The target was an antibiotic biosynthesis monooxygenase from Glycomyces. The site consisted of two alanine-rich helical stretches and a neighbouring loop, and the binder was a 114-residue nanobody. Every effect on binding described here came from a model's assessment of predicted interfaces, so neither structures nor outcomes were measured.

Target sequence: MRSHRPHHNARAAPVQSSIGSGYGGAMIVVHAYVYAQTEHREAYRAGLQAMREATLAGDAGCLEYSVWADSDDPDKFVFVERWTDLASLKAHIDAPHHVGASAALEALRARPADIHVFEAEPIDL

Starting nanobody: QVQLQESGGGLVQAGGSLRLSCAASGSILDFYLAGWYRQAPGKQREFVAISHEDETPYAGSVKGRFTISRDNAKNTVYLQMNSLEPEDTAVYYCNVLAEGTFYWGQGTQVTVSA

A model of the two together, with the target as the first chain:
């Protein structure tokens, strides 16, 4: 069944209606909310950027890994991530670069990360 | 590519001092972040000190006794540890953020005897 396209169209890309993982296009979506201590916000942002760069450079199965700042609270950030499958996400969590960056950045956080993980499929609107 | 090597650990009596060094190899000339962490047997790794620009946060248990500093000309980060206590016994690790990546050293043992 070709459920979706995704989106297509209309653009340069051809119809891409399926994702190769899991035979149905399911993917893993992560929203991870993280909070800097105000006085260390710039150091914290640099660390988040380093984690993004390392993830995009080396973590297999990463479809998206972006870091956004809240429009009202300059100490609040969110990772928006998409992964081909849960195994890829678990490998990322255990990767040396992720373990090291998380340990280094813990002291700069104002509060624990609030992490939400979903299994999802893209749909057309 | 950066490799970090800690040195300066050892055995010292309570009340004594040690100075740890963390030397970076490679072509890094400026650390954006540098930090010291420690791990005692059976405990989780804990934050000790971070150096970032003018900010030098310290763990409460070491504030006033420990001082982080760095010498960018030597690609080296230091931890001066004064008034050492048995509770400071741990493996001490440095890290730096450089070239968009965090790097960790292998650790140096500090043992403080009563």

Numbering runs sequentially along each chain, without an antibody scheme. All swaps were made in the nanobody, and each round was compared with the parent sequence, meaning the best design up to that point.

## Round 1: p.Phe102Ile

Phe102 in CDR3 lay against target Gly47, Ala101, Ala104 and Leu105, spanning both helical stretches. Swapping it for isoleucine was predicted to be very harmful, and the model could no longer place the nanobody reliably. Glycine and alanine leave a shallow surface that a flat ring probably covers better than a short, branched side chain.

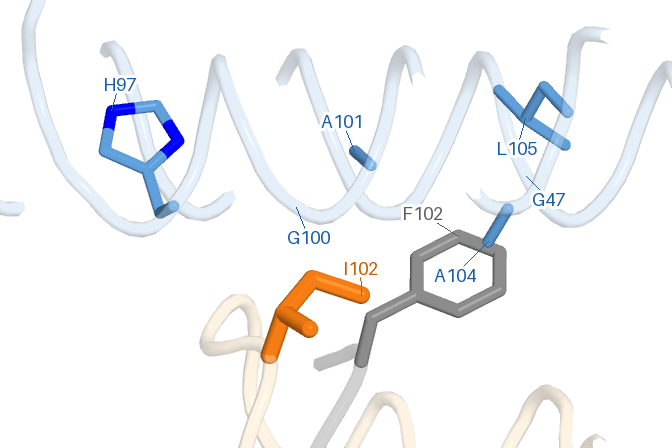
The p.Phe102Ile swap, with the old side chain in gray, the new one in orange and target residues, including Gly47, Ala104 and Leu105, in blue. These views use one predicted model apiece and draw its polar contacts as dashes; the description keeps to bonds found in a majority of the models.

## Round 2: p.Leu33Gly

Leu33 in CDR1 rested on target Ala43. The glycine variant was expected to be a weaker binder, and its position on the target was uncertain. Removing the side chain may have cost local packing and loosened the end of CDR1.

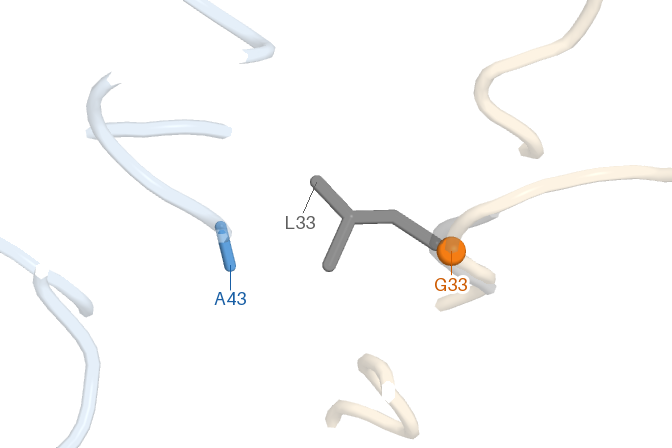
The p.Leu33Gly variant laid onto the parent's pose, beside target Ala43.

## Round 3: p.Tyr32Arg

Tyr32 in CDR1 contacted target Ala46. Arginine here was predicted to be harmless, but offered no gain and was not kept.

It formed a salt bridge with target Glu53, and the nanobody shifted. Binder His52 reached target Ala46, binder Leu97 moved from target Ala46 to Ala50, and binder Phe102 picked up target Gly100, while binder Glu55 left target His40. These gains and losses presumably cancelled out.

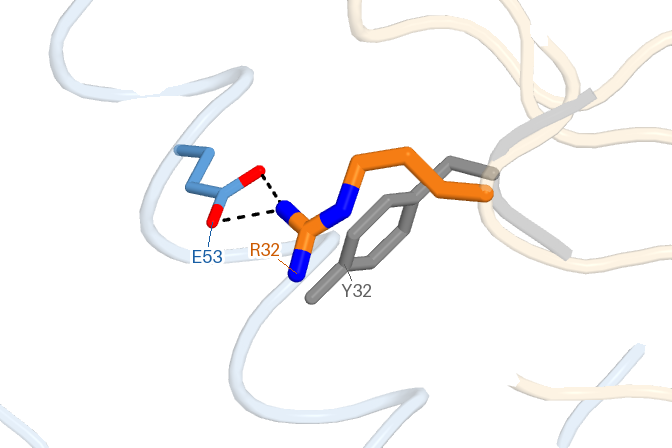
The p.Tyr32Arg swap with target Glu53, the old binder laid onto the new pose.

## Round 4: p.Phe102Val

Valine replaced the CDR3 ring that covered target Gly47, Ala101, Ala104 and Leu105. A much weaker binder was expected, and no dependable complex emerged. Being smaller still than isoleucine, valine likely could not span the two helices.

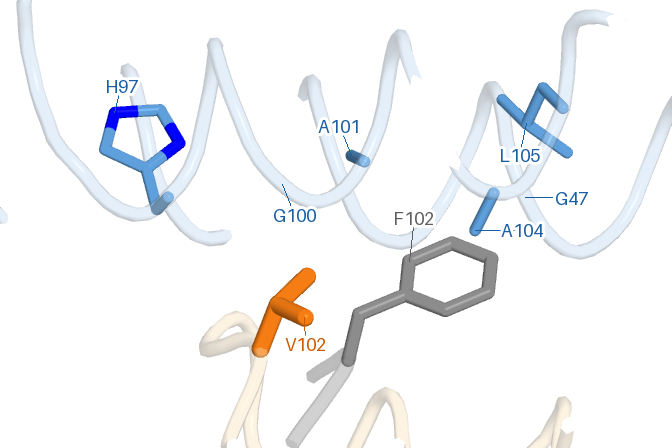
The p.Phe102Val swap near target Gly47, Ala101, Ala104 and Leu105.

## Round 5: p.Tyr32Thr/p.Phe102Leu

These swaps replaced binder Tyr32, on target Ala46, and binder Phe102, between the helices. Together they were predicted to be very harmful, leaving no trustworthy contacts to inspect. The earlier rounds made loss of the Phe102 ring the likelier cause, though the threonine's effect could not be separated out.

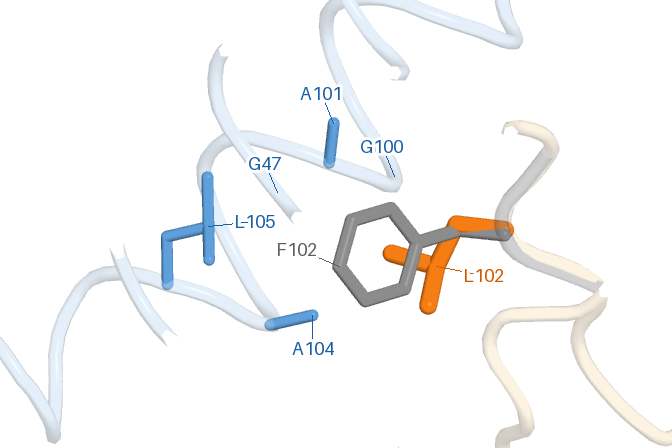
The p.Phe102Leu swap laid onto the parent's pose, near target Gly47, Ala104 and Leu105.

## Round 6: p.Ile50Ser

Ile50 in CDR2 made a hydrophobic contact with target Leu108. Serine was predicted to be harmful, and the binding arrangement became uncertain. A small polar group was probably a poor partner for that leucine.

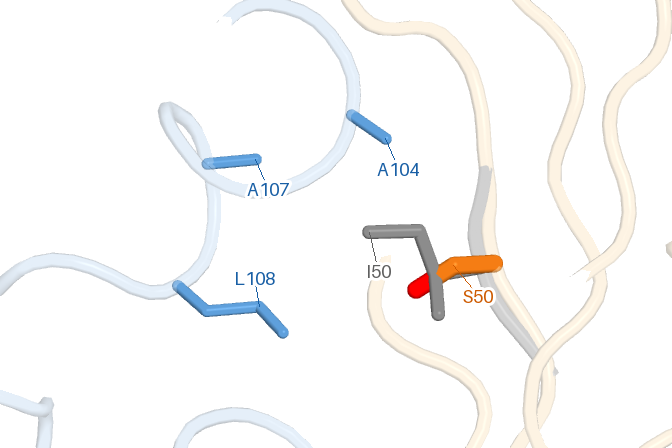
The p.Ile50Ser variant overlaid on the parent's pose, with target Ala104, Ala107 and Leu108.

## Round 7: p.Leu33Pro

Proline took the place of the CDR1 leucine that touched target Ala43. This variant was expected to be a far weaker binder and could not be placed with confidence. Proline restricts the backbone and lacks an amide hydrogen, so it may have distorted the strand leaving CDR1.

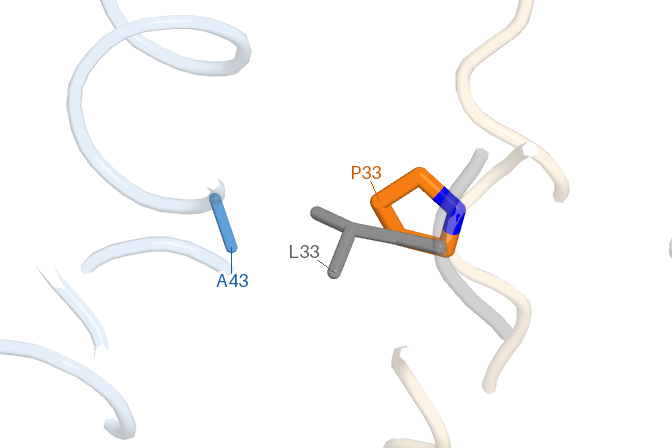
The p.Leu33Pro swap beside target Ala43.

## Round 8: p.Tyr32Phe

This swap removed the hydroxyl from binder Tyr32, which sat on target Ala46. It was predicted to be harmless, with no advantage, so the starting design remained the parent sequence. The new ring contacted target Glu42, Ala43 and Ala46, while binder Leu33 lost its contact with Ala43. The packing seemed to have been redistributed between neighbours.

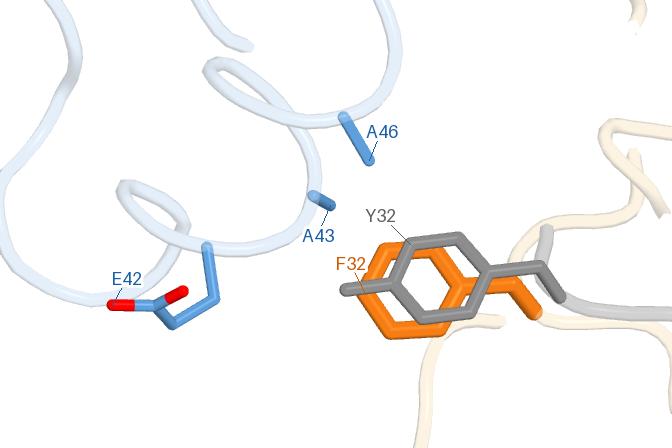
The p.Tyr32Phe swap with target Glu42, Ala43 and Ala46.

## Round 9: p.Pro57Leu

Pro57 in CDR2 leaned on target His40, in the loop. Leucine was predicted to be very helpful, and this variant became the parent sequence.

Leu57 reached target Ala107, although binder Leu33 slipped off target Ala43. The longer hydrophobic side chain probably suited the nonpolar helix surface nearby, and freeing the backbone from proline may also have contributed.

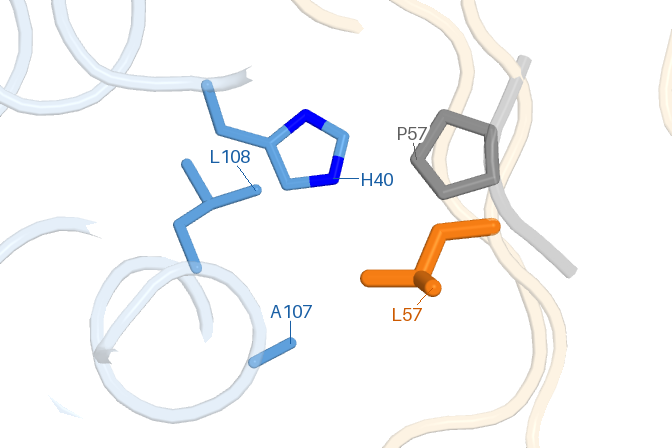
The p.Pro57Leu swap among target His40, Ala107 and Leu108.

## Round 10: p.Leu97Ser

Leu97 in CDR3 covered target Ala46. With serine there, the design was expected to be a much weaker binder than the new parent sequence.

Ser97 only grazed target Ala50. Binder Tyr32 lost its packing against target Ala43 and Ala46, and binder His52 lost a hydrogen bond to target His40. New contacts from binder Leu33 to target Ala43 and binder Leu57 to target His40 did not compensate. Leu97 apparently both covered the helix and helped seat its neighbours.

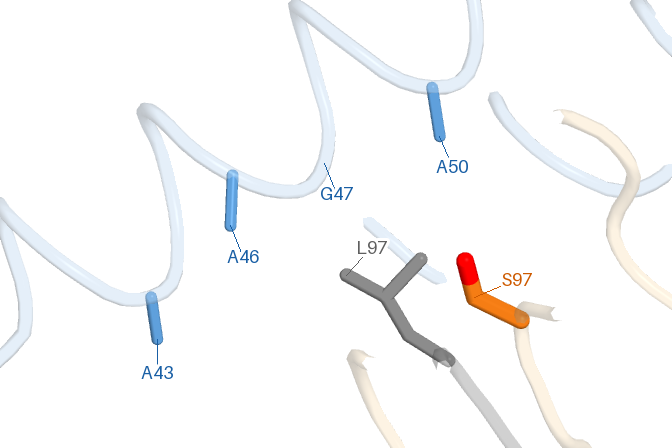
The p.Leu97Ser swap facing target Ala43, Ala46, Gly47 and Ala50.

## Round 11: p.Tyr32Glu/p.Phe102Tyr

In the parent sequence, Tyr32 now lay against target Glu42, Ala43 and Ala46 and hydrogen-bonded to the backbone of Glu42 and Ala43. Binder Phe102 contacted target Gly47, Ala50, Ala101 and Ala104. Swapping both was predicted to be severely harmful, and no reliable placement resulted.

Glutamate might have been repelled by target Glu42, or the added hydroxyl might have fitted poorly between the helices. Neither swap was tested alone.

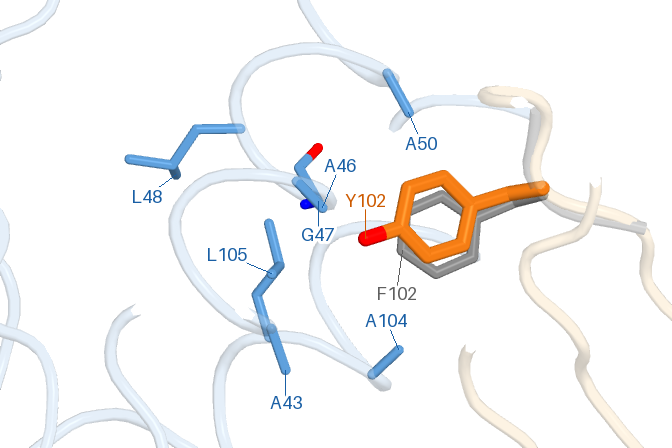
The p.Phe102Tyr swap laid onto the parent's pose, near target Gly47, Ala50, Ala104 and Leu105.

## Round 12: p.Gly100Asn

The nanobody's Gly100, in CDR3, only brushed target Ala50. The asparagine variant was expected to be a stronger binder, and the swap was carried forward alongside Leu57. Asn100 made just glancing contact with target Gln49, Ala50 and Glu53. An amide may suit this polar edge, but such light contacts did not really explain the gain.

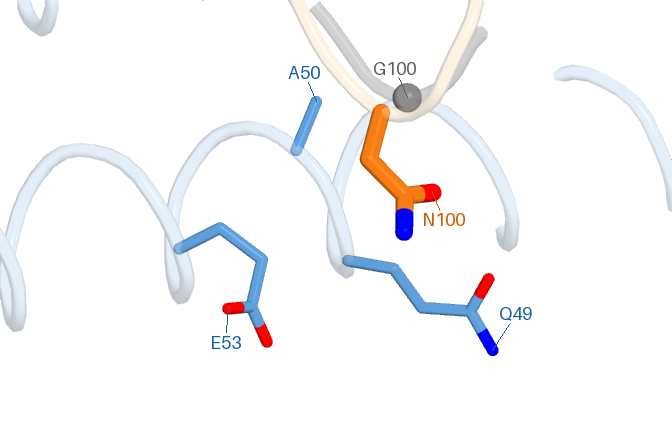
The p.Gly100Asn swap near target Gln49, Ala50 and Glu53.

## Round 13: p.Glu55Tyr/p.Phe102Ile

Glu55 in CDR2 skimmed target Glu39 and His40, while binder Phe102 covered target Gly47, Ala50, Ala101, Ala104 and Leu105. The pair of swaps was predicted to be very harmful, and the complex was too uncertain to interpret. Ile102 had already caused a large predicted loss alone, so little could be learned about Tyr55.

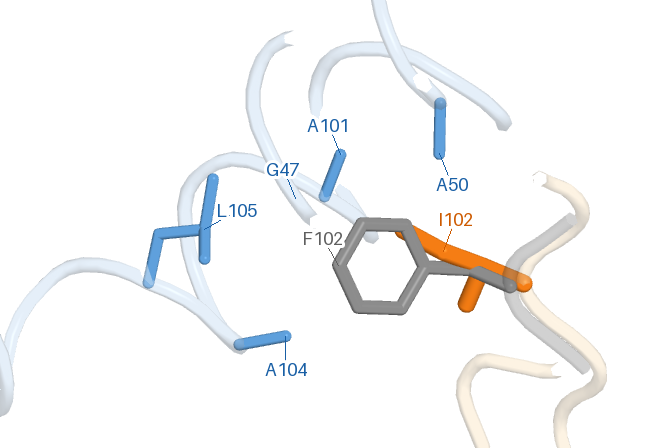
The p.Phe102Ile swap overlaid on the parent's pose, with target Gly47, Ala50, Ala101, Ala104 and Leu105.

## Round 14: p.Phe102Leu

Here leucine alone replaced binder Phe102 on that same patch between the helices. The result was expected to be a far weaker binder, with no well-defined position on the target. Taken with isoleucine and valine, this suggested that the patch needed the ring's size and flatness as well as its hydrophobicity.

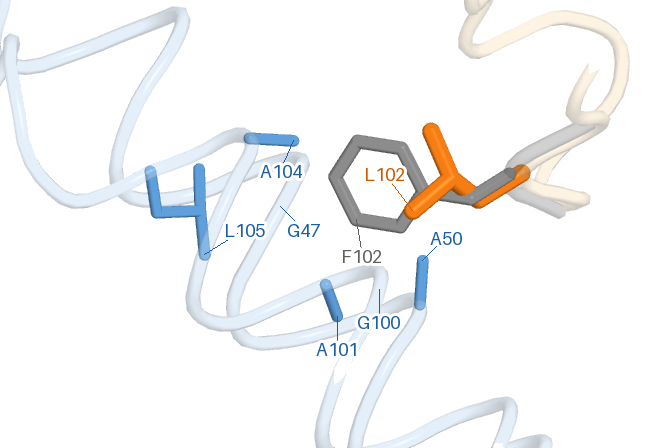
The p.Phe102Leu variant laid onto the parent's pose, near target Gly47, Ala50, Ala104 and Leu105.

## Round 15: p.Asp30Glu

Asp30 in CDR1 had no consistent contact with the target. Lengthening it to glutamate was predicted to be harmless but no better, and the parent sequence stood. Glu30 had no steady partner either, as seemed reasonable for a charge-preserving swap outside the interface.

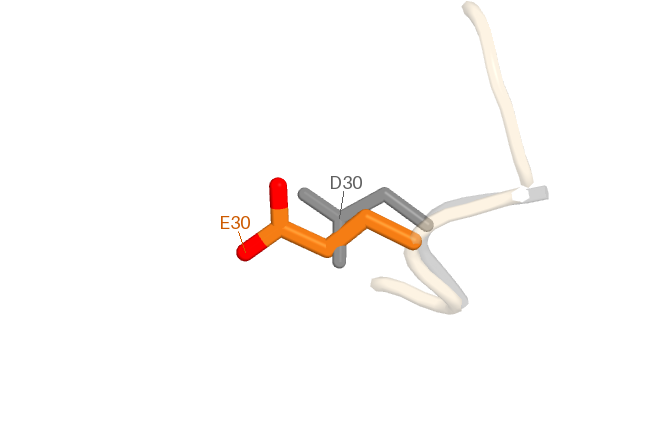
The p.Asp30Glu swap, with no target residue close enough to draw.

## Round 16: p.Leu33Ile/p.Thr101Arg

Leu33 in CDR1 by now only grazed target Ala43 and Leu108, and Thr101 in CDR3 lightly touched target Ala50. The combination was predicted to be helpful, and both swaps were kept.

Ile33 settled against target Ala43, while Arg101 still only brushed target Ala50. Binder Asn100 gained a hydrogen bond to the backbone of target Ala50, and binder Glu55 packed against target His40. Binder Tyr32 lost its hydrogen bond to the backbone of target Glu42, and binder Leu57 left target Ala107. Better CDR1 packing or a repositioned CDR3 could have been responsible, so neither swap could be credited alone.

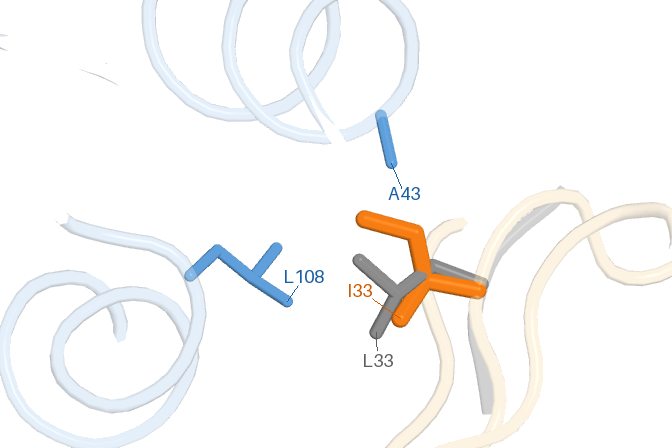
The p.Leu33Ile swap with target Ala43 and Leu108.

## The resulting design and its interface

The best design carried p.Leu33Ile/p.Pro57Leu/p.Gly100Asn/p.Thr101Arg. It had a confidently modelled interface and was expected to be a much stronger binder than the starting nanobody.

Final sequence: QVQLQESGGGLVQAGGSLRLSCAASGSILDFYIAGWYRQAPGKQREFVAISHEDETLYAGSVKGRFTISRDNAKNTVYLQMNSLEPEDTAVYYCNVLAENRFYWGQGTQVTVSA

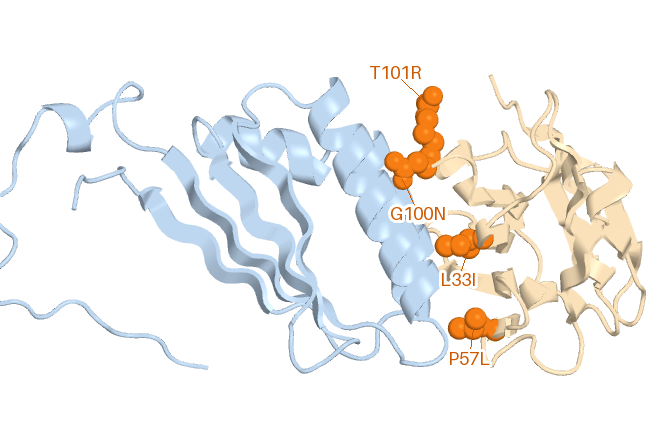
The whole final complex, with the target in pale blue, the binder in pale orange and side chains that differ from the start as orange spheres.

The predictions favored substantial hydrophobic side chains over this target's small helix residues. On the binder, that meant Phe102 across both helices, Leu97 on target Ala46 and Ile50 on target Leu108. Binder Leu57 gave the largest predicted gain and ended up against target His40 and Leu108. Framework Tyr37, Phe47 and Trp104 also contacted the target, and binder His52 hydrogen-bonded to target His40, but none of these was varied.

Elsewhere on the binder, the predictions favored asparagine at position 100 and an aliphatic residue at 33, with Ile33 tested only alongside Arg101. Position 32 tolerated phenylalanine or arginine, and position 30 accepted either acidic residue. The swaps they argued against were aliphatic replacements for Phe102, serine at 50 or 97, and glycine or proline at 33.